# Fitting a minibinder to a bacterial helix-turn-helix protein

A glutamate stands at the end of one helix of the target, a bacterial helix-turn-helix domain-containing protein, offering both charge and a packing surface. Beside it runs a largely hydrophobic patch, which a 93-residue helical minibinder is modelled to cover. Nothing here is measured in a laboratory: every structure is computed, and every effect is judged from the modelled interface.

Target sequence: MARPASGRAVLAQAKAVLETARNVDELKMAQAVVLPLELGLTLRQTAAAIGVSPGWVCRLRRRFERIVQGEESPKPPRGGRRREL

Starting binder: MALLIEIEKIRKRNISIIDENPEILLEKPEGIEEVLRLQLENGRGAMRRTVASAEAAGDREMAEEARRTFARIVKMRRDFLKRQRARLEAAAQ

Modelled complex:
């Protein structure tokens, strides 16, 4: 009945993603969660480590937390993108 | 190859941040080891997939570049540990 997810469960899942990431987006999202918790980095340091803005780090973290809790699809919405040759 | 290059970049930045903020080494030594381990395992998989794809396409240069990039990722931990050992020995005086 109660919400089961904790900071430790989110961290454990982020480590699993970091180890097995198949693309840069997954890598960065996992790093946004892992680096502050495992290394104690500030938001600014985490942003520098990933190469994104501090605001983007916050969005990546929240998105990962929602995915872990089953509240969001892992596949980001993209709109109708068409490949050009 | 894009993933492998990004792993290398993030790892370099992580190590630079730790070198510039040595309290992280003292407060989170197990976390540092864990992050370095996870990056290495992802890098190994990314390198192997890149090499396999490059060899299938006959692109020997890409395969060698992937192997060299992973070798740099491996070497970073050894060099980092040497610097941290020297730092810890100096602090013990």

Initially, binder helix 1 lies along target Leu27, Gln31, Leu35 and Ala49, while helix 3 reaches from target Leu39 to that glutamate, Glu19. Each candidate carries substitutions in the binder and is compared with the current lead, at first the starting design.

## Candidate 1: I24Q and N42D

With I24Q and N42D, engagement with the target likely fades sharply. No reliable pose emerges, so only the old contacts guide us. Binder Ile24, in helix 2, packs against target Leu39, and Asn42, in helix 3, hydrogen-bonds to the backbone of target Leu18 beside Glu19. Glutamine makes the first site polar, while aspartate cannot donate that bond and brings like charges together. Either could be costly.

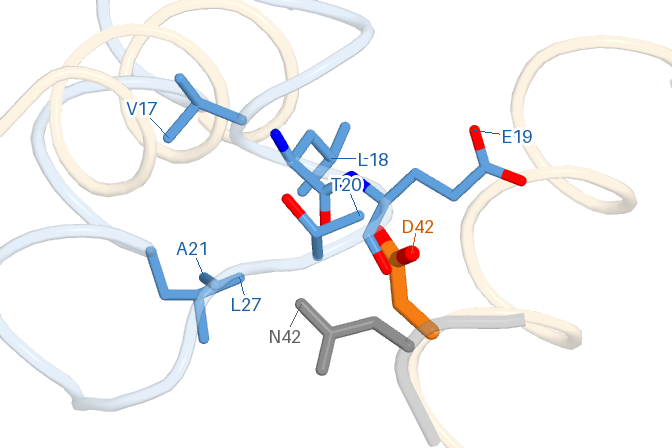
N42D is overlaid on the earlier pose near target Leu18 and Glu19, with the old side chain gray, the new one orange and target residues blue. Throughout, dashed lines are the polar contacts of just the one model drawn; some don't hold up in repeat predictions, and the text doesn't count them.

## Candidate 2: I7E, V35A and E41R

The I7E, V35A and E41R variant is predicted to bind far less strongly than the current lead. Its placement is uncertain. In the lead, binder Ile7 of helix 1 touches target Leu27; in helix 3, Val35 meets target Leu35, Glu38 and Leu39, and Glu41 rests on target Glu19. Charging the first position and shortening the second plausibly sacrifices hydrophobic packing.

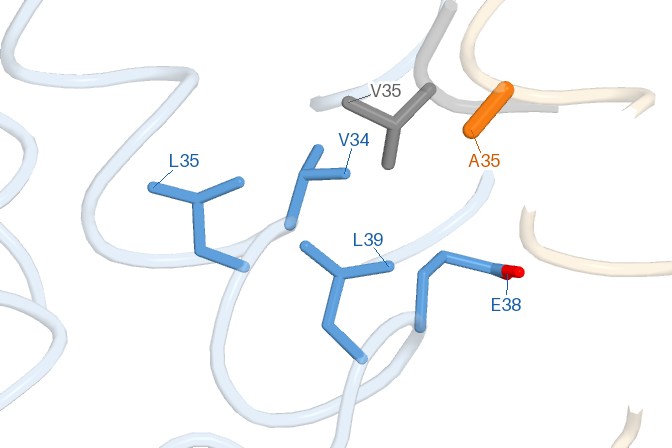
V35A is overlaid on the earlier pose beside target Leu35, Glu38 and Leu39.

## Candidate 3: E41R and R78K

When E41R and R78K are applied, predicted binding should persist about unchanged. Binder Arg41 keeps its packing on target Glu19 and adds a salt bridge, but binder Arg37 loses its own bridge to that residue, so the exchange may cancel out. Position 78, in helix 4, has no steady target contact either way. The lead stays, and suspicion for candidate 2 shifts toward I7E and V35A.

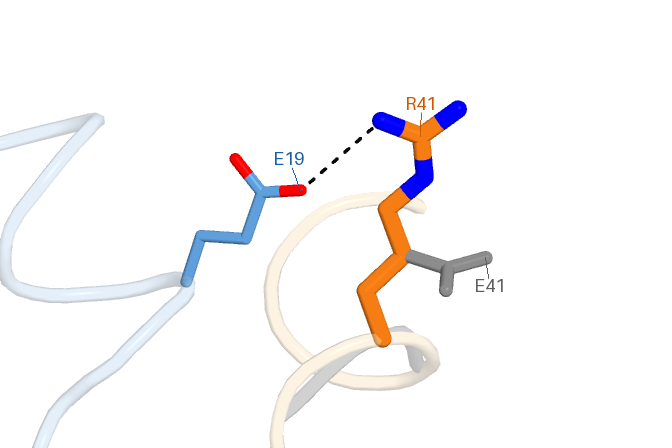
E41R is shown with target Glu19.

## Candidate 4: L3I, N21D and N42R

What L3I, N21D and N42R do is greatly reduce predicted binding. The variant has no trustworthy pose. In the lead, binder Leu3 of helix 1 packs on target Arg22, Asn23 and Leu27, while loop residue Asn21 only grazes target Gln45. Arginine at binder position 42 might complement target Glu19, but it may be too long to reproduce asparagine's backbone hydrogen bond.

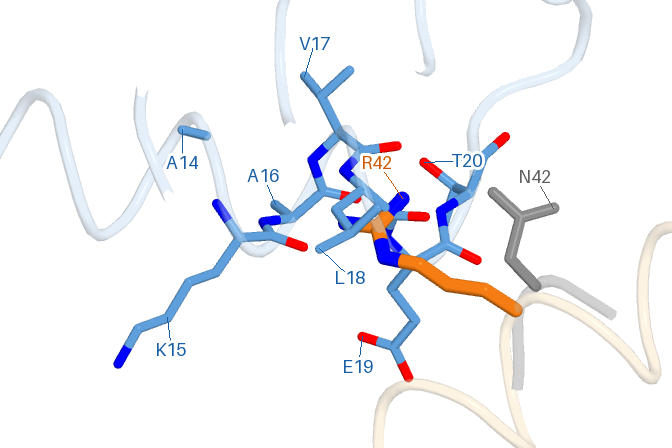
N42R is overlaid on the earlier pose near target Lys15, Leu18 and Glu19.

## Candidate 5: N14L and I24L

The binder with N14L and I24L is expected to outbind the current lead. In helix 1, binder Asn14 touches target Leu35, whereas Leu14 reaches Leu39 as well, plausibly a better match for these nonpolar neighbors. Binder Leu24 merely brushes the Leu39 that isoleucine packs against. Elsewhere, binder Gln39 gains a hydrogen bond to target Gln31, and Glu34 loses its salt bridge to target Lys15. Both substitutions are carried forward.

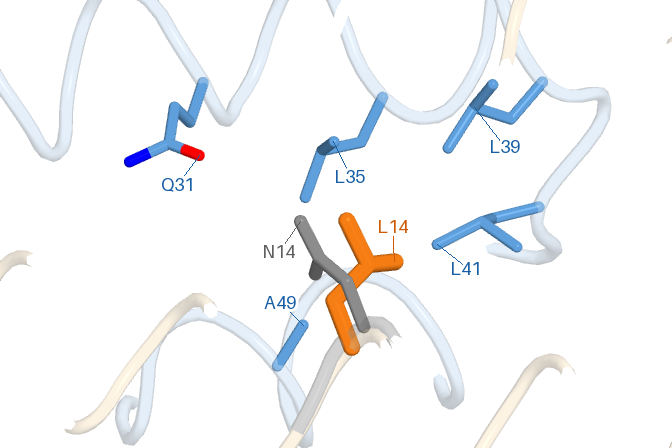
N14L is shown among target Leu35, Leu39 and Leu41.

## Candidate 6: I10Q and E33K

For I10Q with E33K, modelled affinity is seemingly lower than the current lead's. Binder Ile10, in helix 1, packs on target Leu27, Gln31 and Ile50. Glutamine trades the Gln31 packing for a hydrogen bond, and binder Ile7 loses its contact with target Leu27. Position 33, in helix 3, makes no lasting contact before or after, which suggests that the new bond poorly compensates for lost hydrophobic surface.

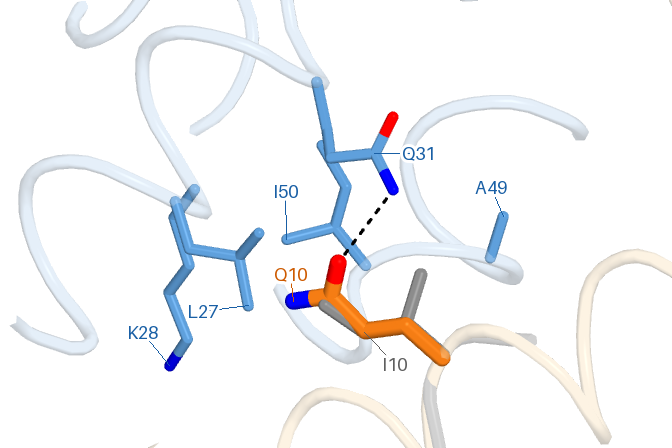
I10Q is shown with target Leu27, Gln31 and Ile50.

## Candidate 7: A2F and V35F

With A2F and V35F, engagement with the target likely fades. Binder position 2, in helix 1, only skims target Val24 in either form. Phe35 keeps valine's contacts with target Leu35 and Leu39, leaves Glu38, and reaches Leu18, Gln31 and Val34. Meanwhile binder Glu6 and Ile7 lose target Leu27, and Ile10 loses target Ile50. The ring may gain its contacts at the expense of helix 1.

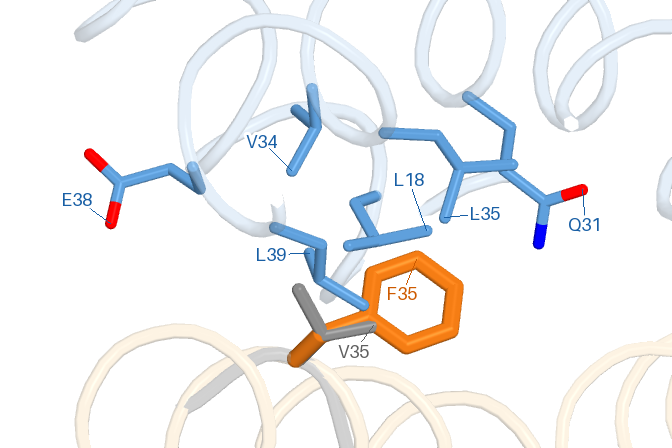
V35F is shown among target Leu18, Gln31, Val34, Leu35 and Leu39.

## Candidate 8: L38M, N42I and R49D

The L38M, N42I and R49D variant is predicted to bind less strongly than the current lead. All these positions lie in helix 3. Binder Met38 preserves leucine's packing on target Lys15, Leu18 and Glu19, and Asp49 removes a like-charge contact with target Arg22. Binder Ile42, however, touches only target Leu18 and forfeits asparagine's hydrogen bonds to the backbone of Leu18, Glu19 and Ala21, the likeliest cost.

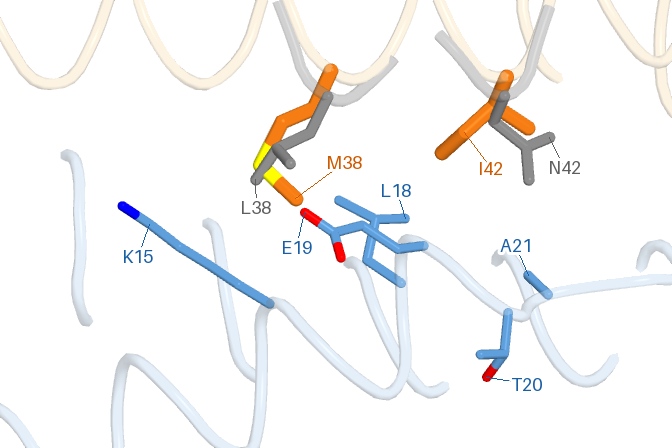
N42I and L38M are shown beside target Lys15, Leu18, Glu19 and Ala21.

## Candidate 9: A2G, E6D and R49E

When A2G, E6D and R49E are applied, predicted binding should strengthen. Binder Gly2 gives up a marginal contact, and Asp6, in helix 1, loses glutamate's salt bridge to target Lys28 and most of its packing. Binder Glu49 makes no steady contact but ends the close approach of arginine to target Arg22. Binder Asn42 rearranges its hydrogen bonds and gains packing on target Leu18 and Ala21. Relief of repulsion is a plausible, though unisolated, cause. This candidate becomes the lead.

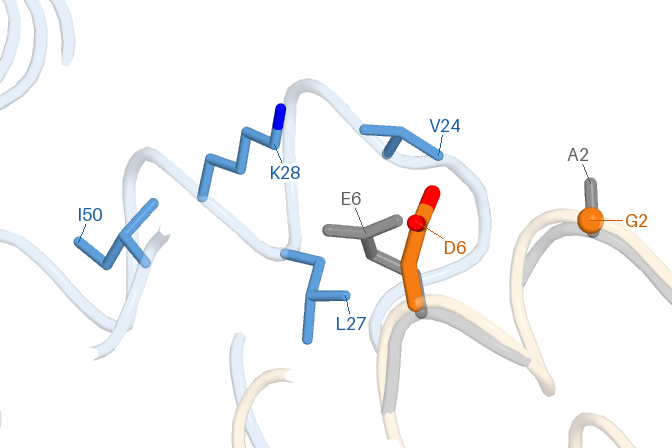
E6D and A2G are shown near target Val24, Leu27 and Lys28.

## Candidate 10: D6E and L24I

D6E and L24I basically leave predicted binding as it was. Binder Glu6 recovers its packing on target Val24, Leu27 and Lys28 and its salt bridge to Lys28, while Ile24 packs on target Leu41. Both restore starting residues without evident cost, which points toward N14L in candidate 5, and A2G or R49E in candidate 9, as the useful changes. The lead keeps Asp6 and Leu24.

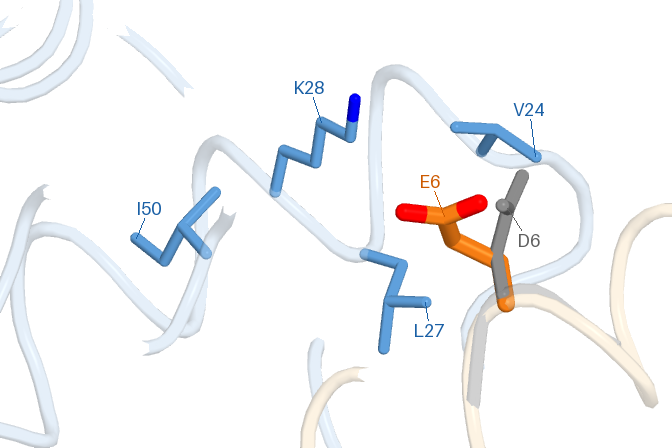
D6E is shown with target Val24, Leu27 and Lys28.

## Candidate 11: I7R, K28M and I32E

The binder with I7R, K28M and I32E is expected to underperform the current lead by a wide margin. No dependable complex is modelled. In the lead, binder Ile7 covers target Leu27, while loop residue Lys28 and Ile32 of helix 3 touch target Leu39. Charges at positions 7 and 32 would face leucines that cannot offset the cost of shedding water.

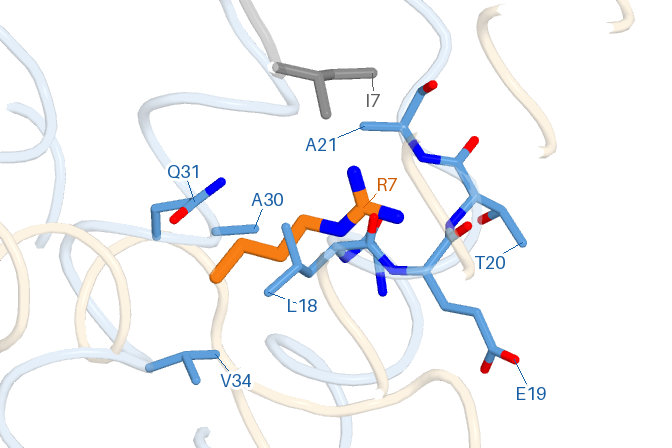
I7R is overlaid on the earlier pose, with target Leu18, Glu19, Gln31 and Val34 among the residues drawn.

## Candidate 12: L38I and Q39N

For L38I with Q39N, both in helix 3, modelled affinity is seemingly far lower than the current lead's. Yet binder Ile38 still packs on target Lys15, Leu18 and Glu19, and Asn39 still hydrogen-bonds to target Gln31. Binder Asn42 loses its Ala21 packing and trades a backbone bond with target Glu19 for a bond to Leu18. These modest changes do not explain so large a drop.

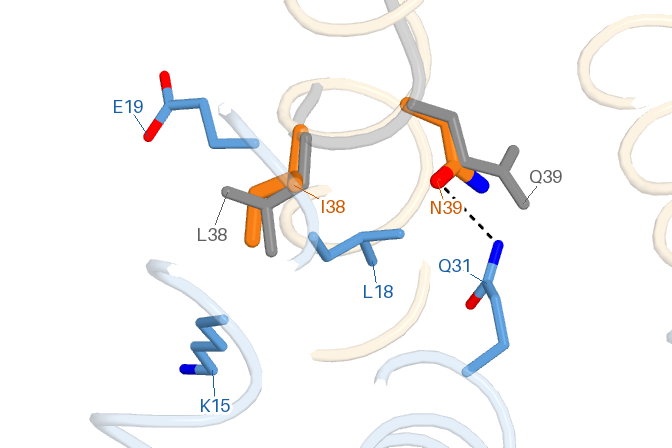
L38I and Q39N are shown with target Lys15, Leu18, Glu19 and Gln31.

## Candidate 13: L14Y, E34M and R37M

With L14Y, E34M and R37M, engagement with the target likely fades steeply. The pose is unresolved. Tyrosine may be too bulky where binder Leu14 meets target Leu35 and Leu39. In helix 3, methionine cannot keep the salt bridge from binder Arg37 to target Glu19, while the replaced Glu34 has only a slight contact with target Lys15.

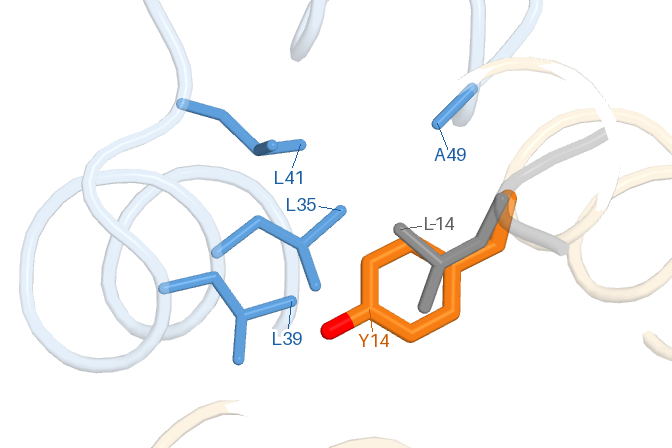
L14Y is overlaid on the earlier pose near target Leu35, Leu39 and Leu41.

## Candidate 14: E34Q and N42L

The E34Q and N42L variant is predicted to bind less strongly than the current lead. Binder Gln34 gains packing and a hydrogen bond with target Lys15. Binder Leu42 still touches target Leu18 and Ala21 but loses the hydrogen bonds to Glu19 and Ala21. Binder Arg37 and Glu41 also let go of target Glu19. Leucine approximates asparagine's shape, so the missing polar group may be what matters.

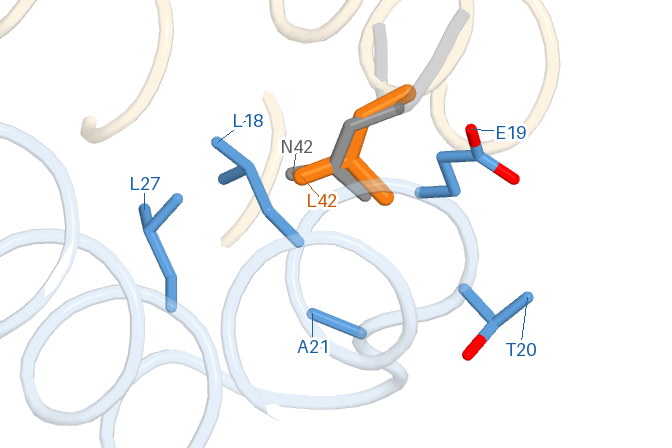
N42L is shown beside target Leu18, Glu19 and Ala21.

## Candidate 15: I10N and N21L

When I10N and N21L are applied, predicted binding should weaken greatly. The variant cannot be placed with confidence. Binder Asn21 is peripheral in the lead, whereas Ile10 packs among target Leu27, Gln31 and Ile50. As with glutamine in candidate 6, an amide probably suits this largely nonpolar spot poorly.

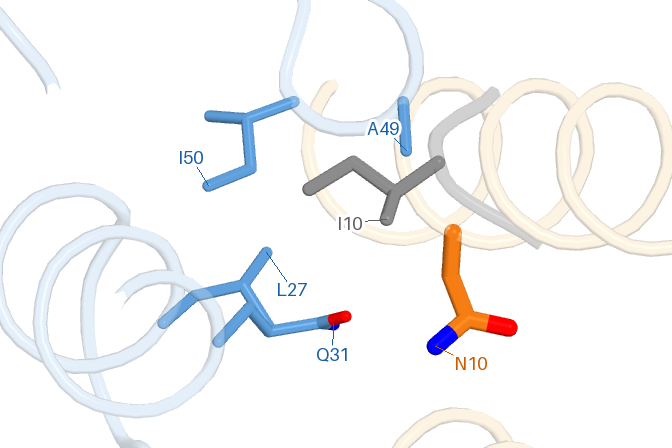
I10N is overlaid on the earlier pose near target Leu27, Gln31 and Ile50.

## Candidate 16: L3V, I17V and K28I

L3V, I17V and K28I together greatly reduce predicted binding. The pose shifts, and none of the new residues holds a steady contact. In the lead, binder Leu3 covers target Arg22 through Val24 and Leu27; Ile17, later in helix 1, meets target Gln45, Ala48 and Ala49; and Lys28 reaches target Leu39. Shorter side chains may fail to span these gaps.

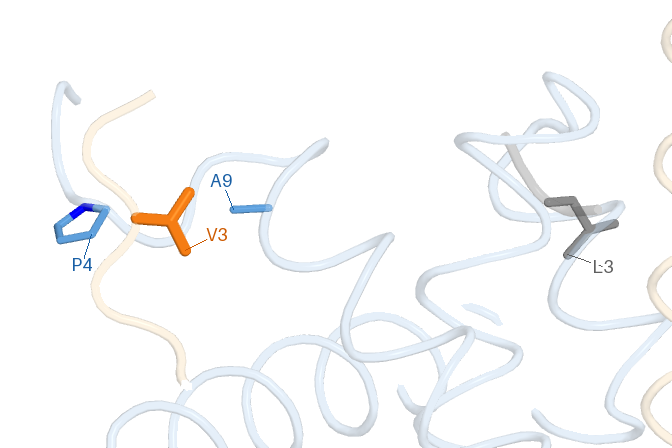
L3V is shown with the old binder laid onto the new pose, near target Pro4 and Ala9.

## Candidate 17: L3M, L14N and E34D

The binder with L3M, L14N and E34D is expected to fall far behind the current lead. No convincing pose remains. Asn14 returns a polar group to the position facing target Leu35 and Leu39. The starting design docks with that asparagine, however, so flexible Met3 near target Leu27, or shorter Asp34 near target Lys15, may share the cost.

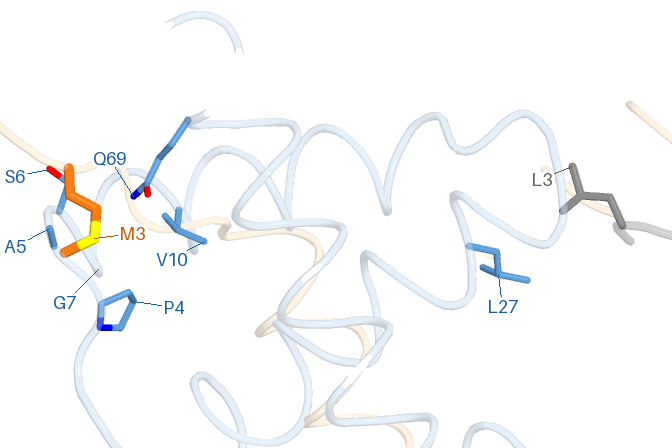
L3M is overlaid on the earlier pose, with target Pro4, Val10 and Leu27 among the residues drawn.

## Candidate 18: D6W and N42W

For D6W with N42W, modelled affinity is seemingly much lower than the current lead's. Binder Trp6 packs on target Val24, Leu27, Lys28 and Gln31. Trp42 hydrogen-bonds to the target backbone at Leu18 and Ala21 and also reaches Leu27. Binder Leu3, Ile7 and Ile10 all lose Leu27, suggesting that the large rings displace better-fitting partners. Backbone hydrogen bonding alone appears insufficient.

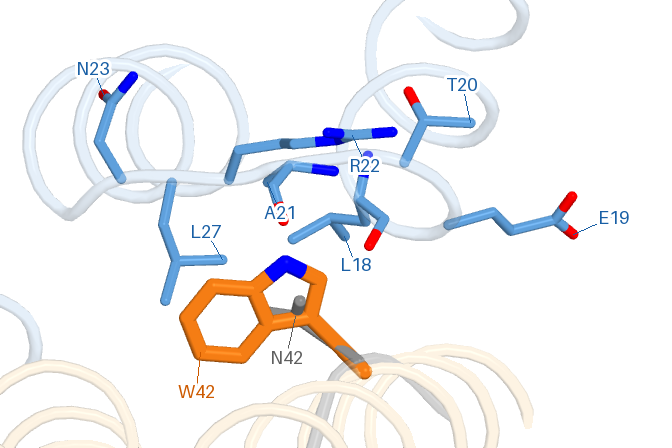
N42W is shown with target Leu18, Glu19, Ala21 and Leu27.

## Candidate 19: D6T and V35F

With D6T and V35F, engagement with the target likely fades sharply. Binder Thr6 packs on target Val24 and Leu27, which aspartate only brushes. Phe35 again extends to target Leu18, Gln31 and Val34, and binder Gln39 loses its hydrogen bond to target Gln31. Both candidates carrying this ring lose ground, suggesting crowding, although neither tests it alone.

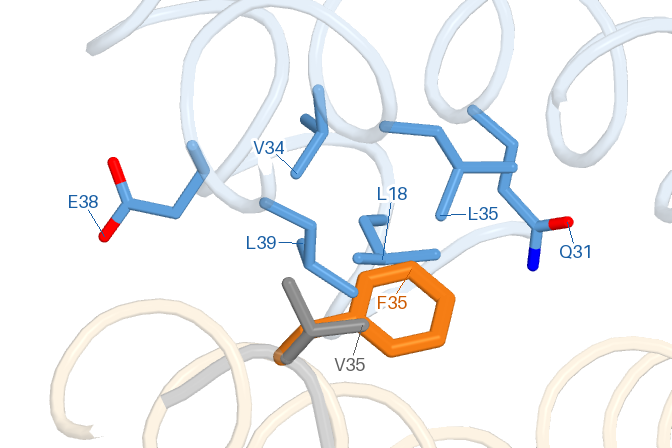
V35F is shown among target Leu18, Gln31, Val34, Leu35 and Leu39.

## What the target wants

Candidate 9 is the best design overall, carrying A2G, E6D, N14L, I24L and R49E. Its interface is confidently modelled, and its predicted binding is far better than the starting design's.

Final binder: MGLLIDIEKIRKRLISIIDENPELLLEKPEGIEEVLRLQLENGRGAMRETVASAEAAGDREMAEEARRTFARIVKMRRDFLKRQRARLEAAAQ

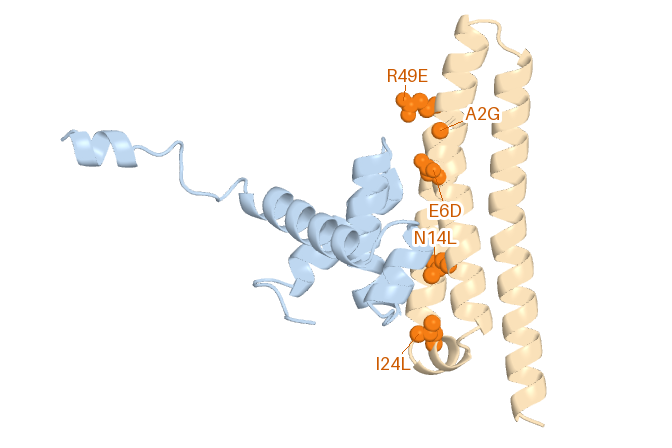
The final complex shows the target in pale blue, the binder in pale orange and the side chains that differ from the start as orange spheres.

The predictions favor medium-sized aliphatic side chains along the binder's face. Binder Leu3, Ile7 and Ile10 gather around target Leu27; Leu14, Ile32 and Val35 around target Leu39; and Ile17 beside target Ala49. Binder Leu38 rests on target Lys15, Leu18 and Glu19.

The favored polar contacts run from binder Asn42 to the backbone around target Glu19, from an arginine at binder position 37 or 41 to Glu19 itself, from binder Gln39 to target Gln31, and from binder Arg13 to the backbone of target Ile50. Every candidate replacing Asn42 fares worse, though each carries other substitutions. Binder position 6 appears to accept either acid, and position 24 either leucine or isoleucine.

The predictions argue against polar or charged residues at binder positions 7, 10 and 32, shortened hydrophobic anchors, and aromatic bulk at positions 14, 35 and 42. More tentatively, they disfavor a positive charge facing target Arg22. Because substitutions come in groups, these preferences are inferences, but added contacts repeatedly fail to improve predicted binding when the existing fit is disturbed.